# Designing a minibinder against bacterial dihydrofolate reductase

## The starting design

The starting design is a 69-residue minibinder with three helices and a short C-terminal tail. It lies against a bacterial dihydrofolate reductase, the enzyme that reduces dihydrofolate to tetrahydrofolate.

Target sequence: MILTHVVACSQNRVIGAQGGLPWSLPEDMKFFRETTKGHIMIMGRKTFDSFNGRALPNRYHIVVTRDPSKQSFNSTESSPVVFVASIEEAVKHAEPLTAKWGDEVFIIGGGEIYKQAMPITDKIYLTLIHREFPGDTYYPEIDEKVFTQTERRDIETPIPFSFLTYLRK

Starting binder sequence: MSIKEELRQALEEIVKRFSEGQFDNEELREMLRKMQKRMAEEMEKHPDDEEYEELFEALMYIYLLTFRG

Folding the sequences together gives this model.
């Protein structure tokens, strides 16, 4: 199993702000869709709630929440949704499912989930927007003693950004 | 104009407003909520139509970017 972050952040590492983020990047939308489709995704309850009662098609959703037994969602075979109490439980739940849902398991946020998962993370797909924004939620610094950047692809328009790949050493 | 084309144009308008930094948070959130409901209804009516699924996923990614932060 390969535990991978998928994240977009600003130059100053903002991943969330109350005013919204002024980046919507068709190439990043396509990357997210193509990368995560058919795979397991681990996320926090706030991130899942942002989907407003819907699940993403053809993905396995593992939602970390304090009260998993109190949760209800109309899970389907093609887009399963399960609730667990911790990142550790999420990883344990995911491991036997990789035979069907692929070896790469994605962390998609939010900020607390990225932080808690970082010590056990194998890979990071980072979309880095080349602007600074004010914000209240941040992606953790990537320790380059622990991770090596192995790929960079720069996109010039409409808002300059880079797709970066980091691997745990 | 078809429902698909209407939904695609509405999504493109939301993307444009985000890119230009021109938005009222509550107005954009209400637009996103209404559009999600419409896209979900069309996707449920047409479960094999990948175009509705792609529109829905693009909208969900805007939600993710907005609230993941």
């Amino acid at each position: 199993m390969i535990l991978t972050h998928v994240v977009a952040c600003s130059q100053n590492r903002v991943i969330g702000a109350q005013g919204g983020l002024p980046w919507s990047l068709p190439e990043d939308m396509k990357f997210f869709r193509e990368t995560t489709k058919g795979h397991i995704m681990i996320m926090g309850r706030k991130t899942f709630d942002s989907f407003n009662g819907r699940a993403l098609p053809n993905r396995y959703h593992i939602v970390v929440t304090r009260d998993p037994s109190k949760q209800s969602f109309n899970s389907t075979e093609s887009s399963p949704v399960v609730f667990v109490a911790s990142i550790e439980e999420a990883v344990k739940h995911a491991e036997p499912l990789t035979a069907k849902w692929g070896d790469e398991v994605f962390i998609i946020g939010g900020g607390e989930i990225y932080k808690q998962a970082m010590p056990i993370t194998d890979k990071i797909y980072l979309t880095l927007i080349h602007r600074e924004f004010p914000g209240d939620t941040y992606y953790p610094e990537i320790d380059e003693k622990v991770f090596t950047q192995t790929e960079r692809r720069d996109i010039e328009t409409p808002i300059p950004f880079s797709f970066l790949t980091y691997l745990r050493k | 104009m078809s429902i698909k084309e209407e939904l695609r144009q509405a999504l493109e308008e939301i993307v444009k407003r985000f890119s230009e930094g021109q938005f009222d948070n509550e107005e954009l959130r209400e637009m996103l909520r209404k559009m999600q409901k419409r896209m979900a209804e069309e996707m449920e009516k047409h479960p094999d139509d990948e175009e509705y699924e792609e529109l829905f996923e693009a909208l969900m990614y805007i939600y993710l970017l907005t609230f993941r932060g």

Binder helix 1 rests on the target loop around Pro22 and Ser24, and helix 2 meets target Phe51, Asn52 and Arg54. Helix 3 runs from the target's basic residues Arg33, Lys37 and Arg59 to a hydrophobic surface formed by Met29, Phe32, Phe51, Leu56 and Ile108. The tail reaches target Gly110 and Tyr114.

All structures and outcomes described here come from a structural model, and however plausible, they remain predictions that no experiment has checked. Each round mutates the best design so far and is compared with it.

## Helix 3 and its neighbours

Round 1 introduces p.Glu53Asp, which gives a poorer predicted binder. Glu53, on binder helix 3, forms a salt bridge with target Lys37 and leans on target Pro57. Aspartate keeps the charge but makes no lasting contact, probably because it is a methylene group shorter. Small gains elsewhere do not compensate, and Glu53 stays.

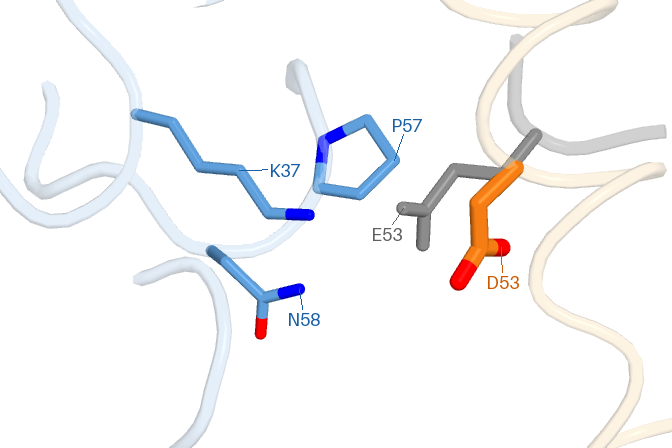
The p.Glu53Asp mutation near target Lys37, Pro57 and Asn58, with the old side chain gray, the new one orange and target residues blue. Dashes in these pictures mark polar contacts in a single prediction; some don't hold up in repeat predictions, and the text doesn't count them.

In round 2, p.Phe18Leu + p.Leu65Val yields a comparable predicted binder. On helix 1, Phe18 rests against target Pro22, whereas leucine only grazes that loop. On helix 3, valine contacts target Trp23, which Leu65 merely brushes. The changes may offset each other or may both matter little, and neither is kept.

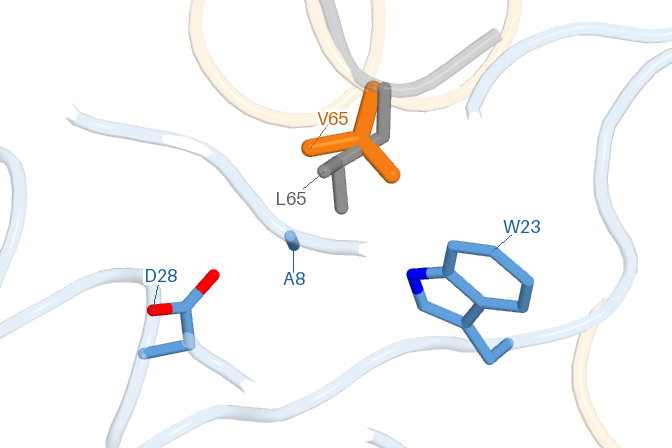
The p.Leu65Val mutation with target Ala8, Trp23 and Asp28.

Round 3, p.Met60Asn, produces a far poorer predicted binder. Met60 on helix 3 nestles among target Phe51, Arg54 and Leu56, and with asparagine the model cannot place the binder reliably. A short polar amide is presumably ill suited to a space that a flexible, nonpolar side chain fills. Met60 is retained.

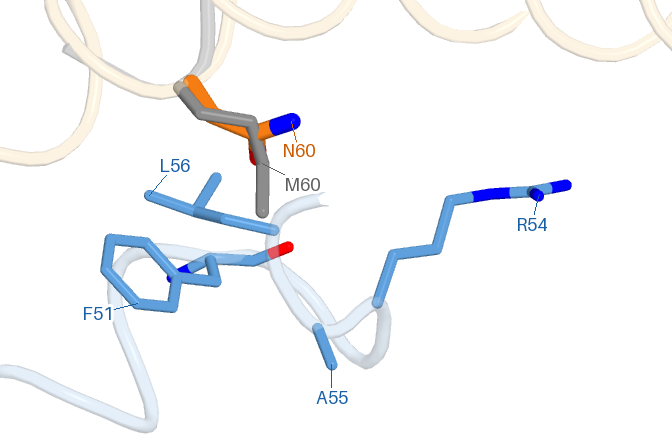
The p.Met60Asn mutation with target Phe51, Arg54, Ala55 and Leu56.

A poorer predicted binder results from p.Phe23Tyr + p.Gln36Thr in round 4. In the loop after helix 1, tyrosine contacts target Gly19 and Pro22, where Phe23 has only slight contact with Gly19 and Gly20. On helix 2, threonine still touches target Asn52 but loses Gln36's hydrogen bonds to that residue and to the backbone of target Phe51. Binder Met60 also parts from target Arg54. The lost hydrogen bonds are a plausible cause, although the mutations are not tested separately. Both are discarded.

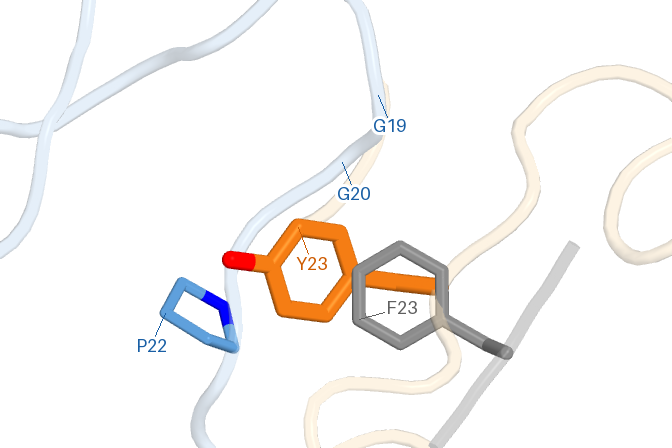
The p.Phe23Tyr mutation with target Gly19, Gly20 and Pro22.

With p.Tyr61Asn, round 5 gives a much poorer predicted binder. Tyr61 on helix 3 lies against target Asp28, Met29 and Phe32 and hydrogen-bonds to Asp28. Asparagine leaves the binder's position uncertain. It can form hydrogen bonds too, but it probably lacks the reach and broad ring surface that suit this site. The starting design remains the best design so far.

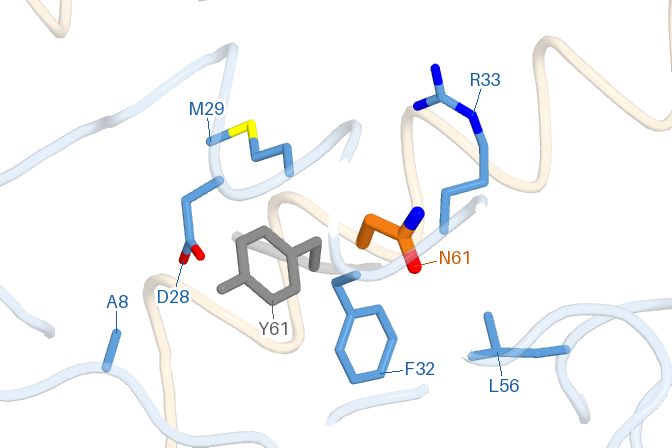
The p.Tyr61Asn mutation with target Ala8, Asp28, Met29, Phe32, Arg33 and Leu56.

## The basic patch, the hydrophobic surface and the chain end

Round 6 brings p.Glu57Asp and a better predicted binder. Glu57 on helix 3 touches target Arg33, Leu56 and Pro57 and forms a salt bridge with target Arg59. Aspartate gives up the Leu56 and Pro57 contacts but pairs with both arginines. Binder Glu50 also gains a salt bridge to target Lys37, and binder Glu53 settles against target Arg33.

This is the same substitution as in round 1, with the opposite result. Here the shorter side chain seems to put its carboxylate in a better place among the positive charges. The Asp57 variant becomes the best design so far.

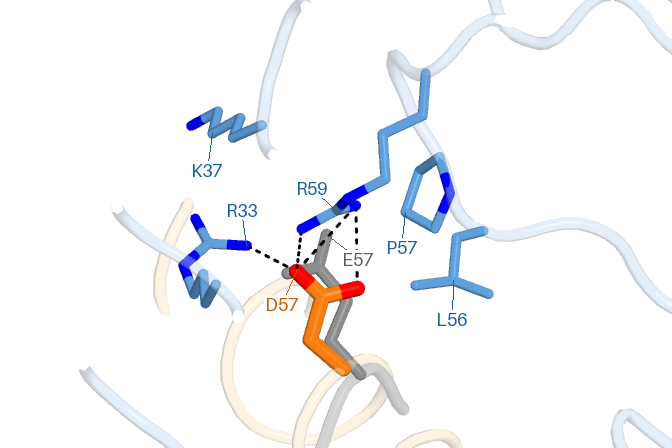
The p.Glu57Asp mutation with target Arg33, Lys37, Leu56, Pro57 and Arg59.

The pair p.Lys37Ile + p.Leu64Glu makes a far poorer predicted binder in round 7. Binder Lys37, on helix 2, only skims target Arg54, while Leu64 on helix 3 sits against target Phe32 and Phe51. The variant has no dependable modelled position. Burying a carboxylate between aromatic rings is costly, so Glu64 is the likelier cause, though it is not isolated. Neither mutation is kept.

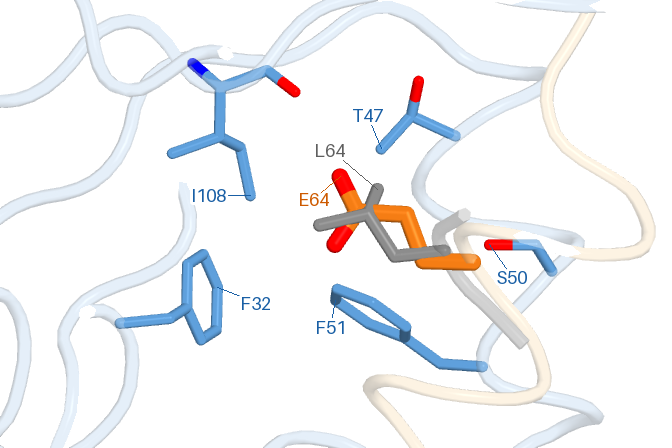
The p.Leu64Glu mutation with target Phe32, Thr47, Ser50, Phe51 and Ile108.

Round 8 tests p.Gly69Gln, and the predicted binder is neither better nor poorer. The backbone of the terminal Gly69 hydrogen-bonds to target Thr137, whereas glutamine rests on target Lys46. One peripheral contact appears to replace another, and Gly69 stays.

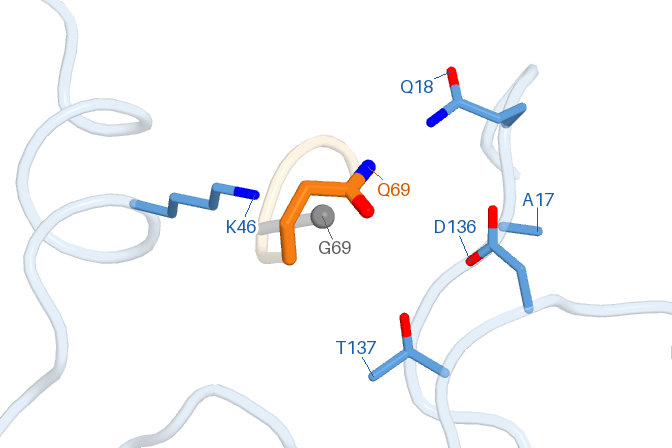
The p.Gly69Gln mutation with target Ala17, Gln18, Lys46, Asp136 and Thr137.

In round 9, p.Phe56Asp leads to a much poorer predicted binder. Phe56 on helix 3 covers target Arg54 and Pro57, and without it the model finds no trustworthy arrangement. A nearby arginine might seem to invite an acid, but the site apparently favors a broad nonpolar face against the proline and the arginine side chain. Phe56 is retained.

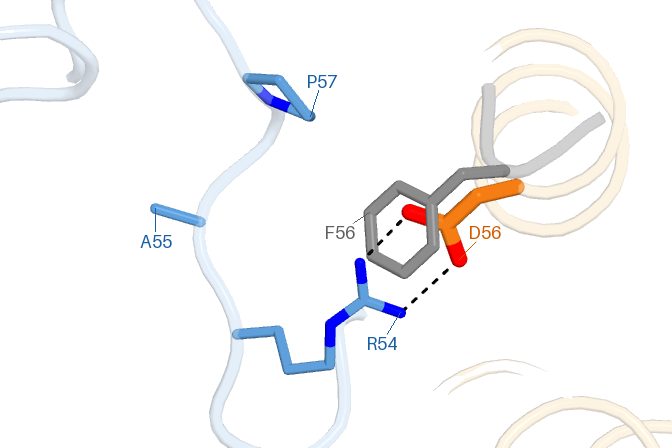
The p.Phe56Asp mutation with target Arg54, Ala55 and Pro57.

Round 10 combines p.Val15Ala + p.Tyr61Phe, giving a far poorer predicted binder. Val15 on helix 1 has no persistent target contact at this stage. Phenylalanine keeps the ring of Tyr61 but lacks the hydroxyl that bonds to target Asp28. The binder can no longer be placed with confidence, which suggests that the hydroxyl matters, although Ala15 could also disturb the binder's own fold. Both mutations are dropped.

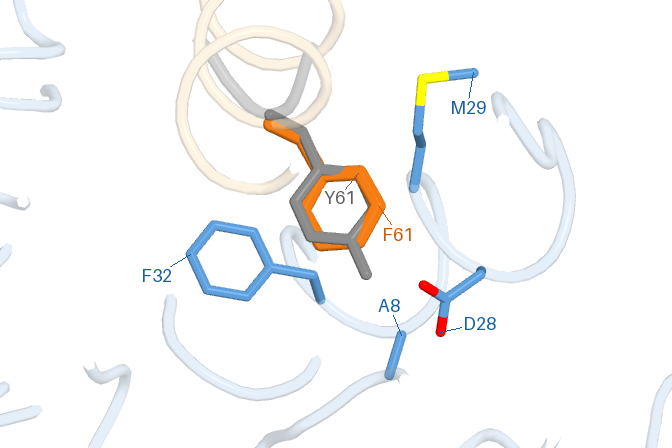
The p.Tyr61Phe mutation with target Ala8, Asp28, Met29 and Phe32.

Round 11's p.Glu50Tyr + p.Tyr61Lys is likewise a far poorer predicted binder. Tyrosine cannot make the salt bridges that Glu50, on helix 3, forms with target Arg33 and Lys37. Lysine at 61 could in principle pair with target Asp28, but it has no ring to lay against target Met29 and Phe32. No reliable complex emerges, and either loss could be responsible. The Asp57 variant remains the best design so far.

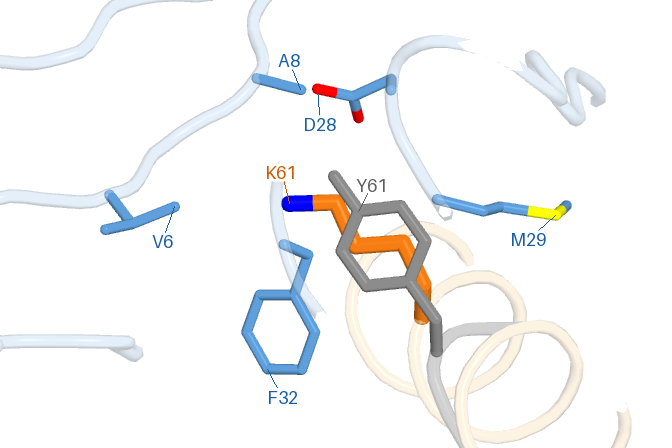
The p.Tyr61Lys mutation with target Val6, Ala8, Asp28, Met29 and Phe32.

## The tail and the end of helix 3

In round 12, p.Arg68Gly gives a better predicted binder. Arg68 in the tail hydrogen-bonds to target Tyr114 and to the backbones of target Ile15 and Ile108, and it touches target Thr47 and Gly110. Glycine instead bonds through its backbone to Thr47, while binder Gly69 gains a backbone-to-backbone hydrogen bond with target Gly111.

The contacts alone do not explain why losing so well connected a side chain helps. Perhaps glycine's small size and flexibility let the tail lie closer to the target. Gly68 is carried forward.

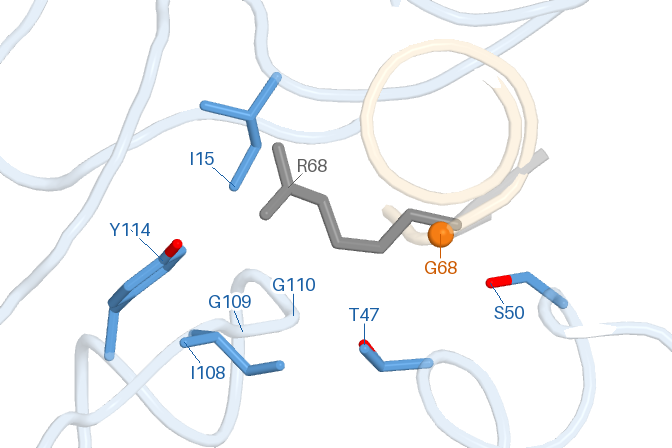
The p.Arg68Gly mutation with target Ile15, Thr47, Ser50, Ile108, Gly109, Gly110 and Tyr114.

Round 13 adds p.Leu65Ile + p.Gly69Gln, and this too is a better predicted binder. Leu65's backbone hydrogen bond to target Leu21 gives way to isoleucine contacts with target Trp23 and Ser24. Gln69 keeps the backbone bond to target Gly111, lies against target Ile15 and hydrogen-bonds to the backbone of target Ile108.

Glutamine thus takes up partners that Arg68 occupied in round 8, which may be why the same mutation had no clear effect then. The gain cannot be assigned to either mutation alone, and both enter the best design so far.

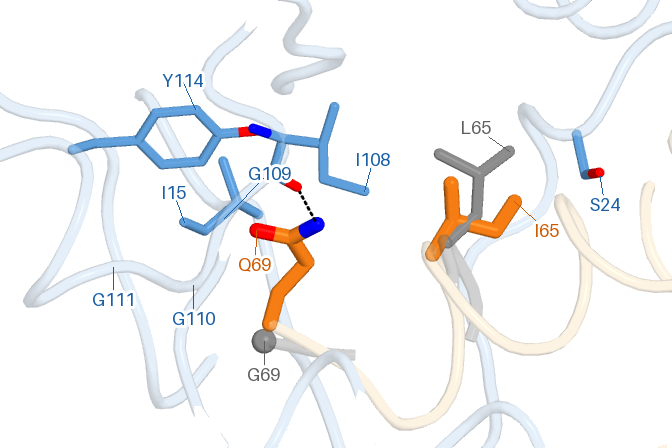
The p.Leu65Ile + p.Gly69Gln mutations with target Ile15, Ser24, Ile108, Gly109, Gly110, Gly111 and Tyr114.

## Helix 1, helix 2 and the tail

Round 14, p.Phe18Val, gives a predicted binder of similar standing. Phe18 now lies against target Leu21 and Ser24, whereas valine meets Pro22, Trp23 and Ser24 of the same loop. Binder Phe23 gains contact with target Pro22, but Gln69 loses its bond to target Gly111. The exchanges seem to balance, and Phe18 stays.

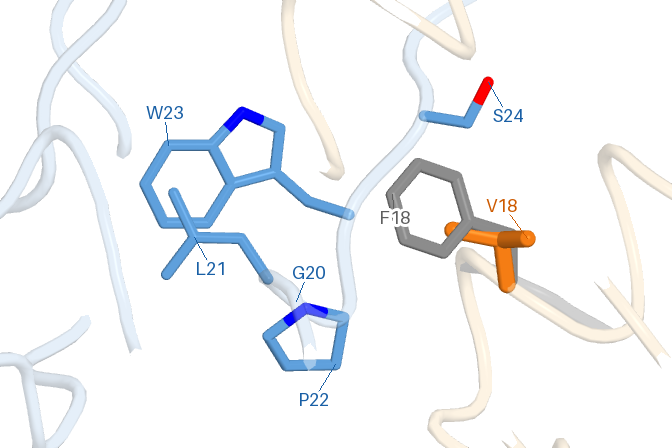
The p.Phe18Val mutation with target Gly20, Leu21, Pro22, Trp23 and Ser24.

With p.Ser19Gln in round 15, the predicted binder is again no better or poorer. Ser19 on helix 1 only brushes target Pro22 and Ile159, while glutamine reaches the backbone of target Ser24. That hydrogen bond may do little more than replace one to water, and the mutation is not kept.

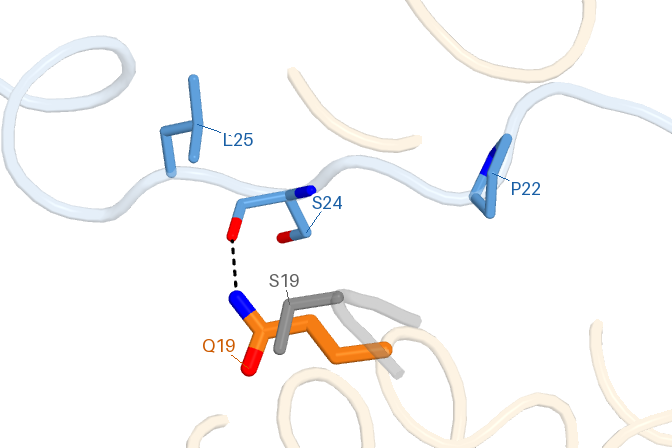
The p.Ser19Gln mutation with target Pro22, Ser24 and Leu25.

Round 16 tries p.Phe18Leu alone and returns a comparable predicted binder. Leucine loses the contacts with target Leu21 and Ser24 and just grazes target Pro22. Together with rounds 2 and 14, this suggests that the ring contributes little. Phe18 nevertheless remains, since leucine offers no gain.

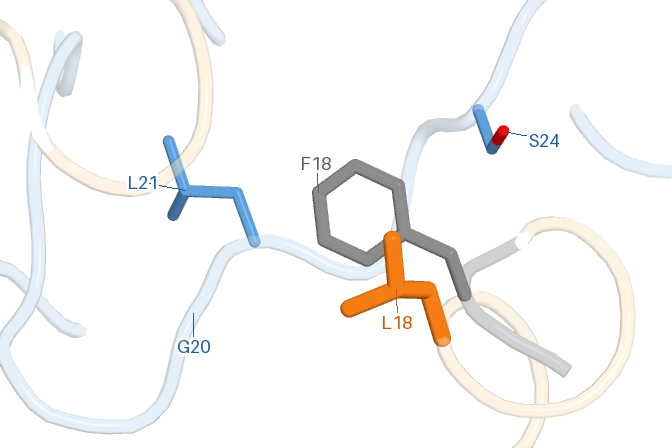
The p.Phe18Leu mutation with target Gly20, Leu21 and Ser24.

An essentially equivalent predicted binder comes from p.Lys37Phe in round 17. Binder Lys37 scarcely meets target Arg54, and phenylalanine finds no lasting partner. This tolerance supports, without proving, the inference that Glu64 caused the loss in round 7. Binder Lys37 stays.

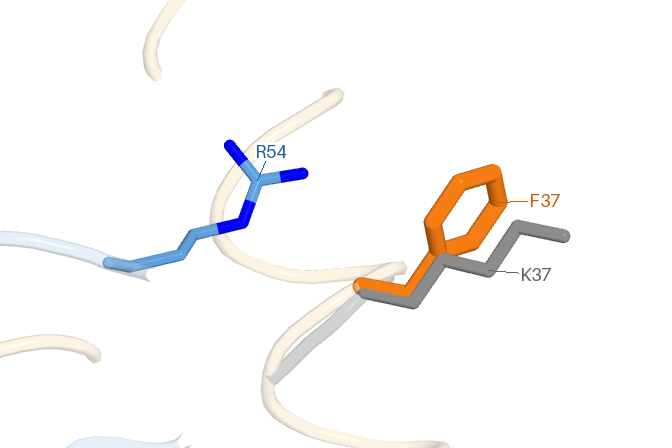
The p.Lys37Phe mutation with target Arg54.

Round 18 introduces p.Gly68Tyr, a far poorer predicted binder. Gly68's backbone bond to target Thr47 is replaced by a tyrosine contact with target Gly16. Binder Gln69 loses its hold on target Ile15 and Ile108, and binder Glu53 loses a contact with target Arg33. The bulky ring probably displaces the tail, consistent with glycine also outperforming arginine here. Gly68 is retained.

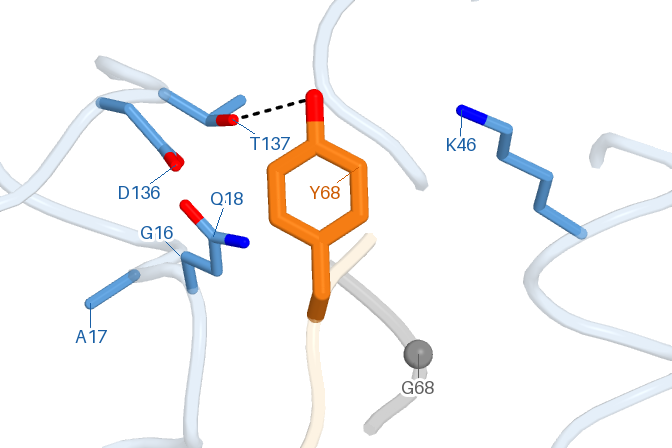
The p.Gly68Tyr mutation with target Gly16, Ala17, Gln18, Lys46, Asp136 and Thr137, with the old binder superimposed on the new pose.

## The whole interface

The best design overall is that of round 13, carrying p.Glu57Asp + p.Leu65Ile + p.Arg68Gly + p.Gly69Gln. It is a far better predicted binder than the starting design, and its interface is modelled with confidence.

Final binder sequence: MSIKEELRQALEEIVKRFSEGQFDNEELREMLRKMQKRMAEEMEKHPDDEEYEELFDALMYIYLITFGQ

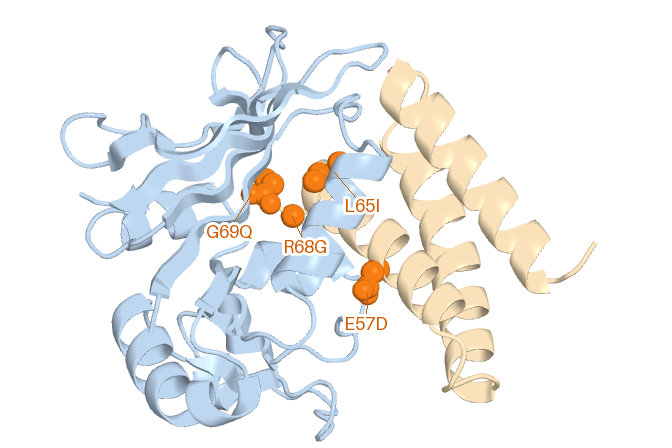
The final complex, with the target pale blue, the binder pale orange and the side chains that differ from the start shown as orange spheres.

## What this target wants from a binder

The predictions favor an interface carried by helix 3, with large nonpolar side chains at its centre: Phe56 against target Arg54 and Pro57, Met60 against target Phe51 and Leu56, and probably Leu64 against target Phe32, Phe51 and Ile108. Tyr61 offers both a ring for target Met29 and Phe32 and a hydroxyl for target Asp28. Every variant that replaces it is a far poorer predicted binder, although only asparagine is tested alone.

Facing target Arg33, Lys37 and Arg59, the model favors acids of the appropriate length: glutamate at 53, aspartate at 57 and probably glutamate at 50. At the binder's C-terminal end it favors glycine at 68, accompanied by the pair Ile65 and Gln69. Gln36 on helix 2 is probably worth keeping for its hydrogen bonds, while binder positions 18, 19 and 37 tolerate the substitutions tried.

The changes to avoid, according to these predictions, are small polar or charged side chains in the hydrophobic centre, a shorter acid at 53 and a bulky residue at 68.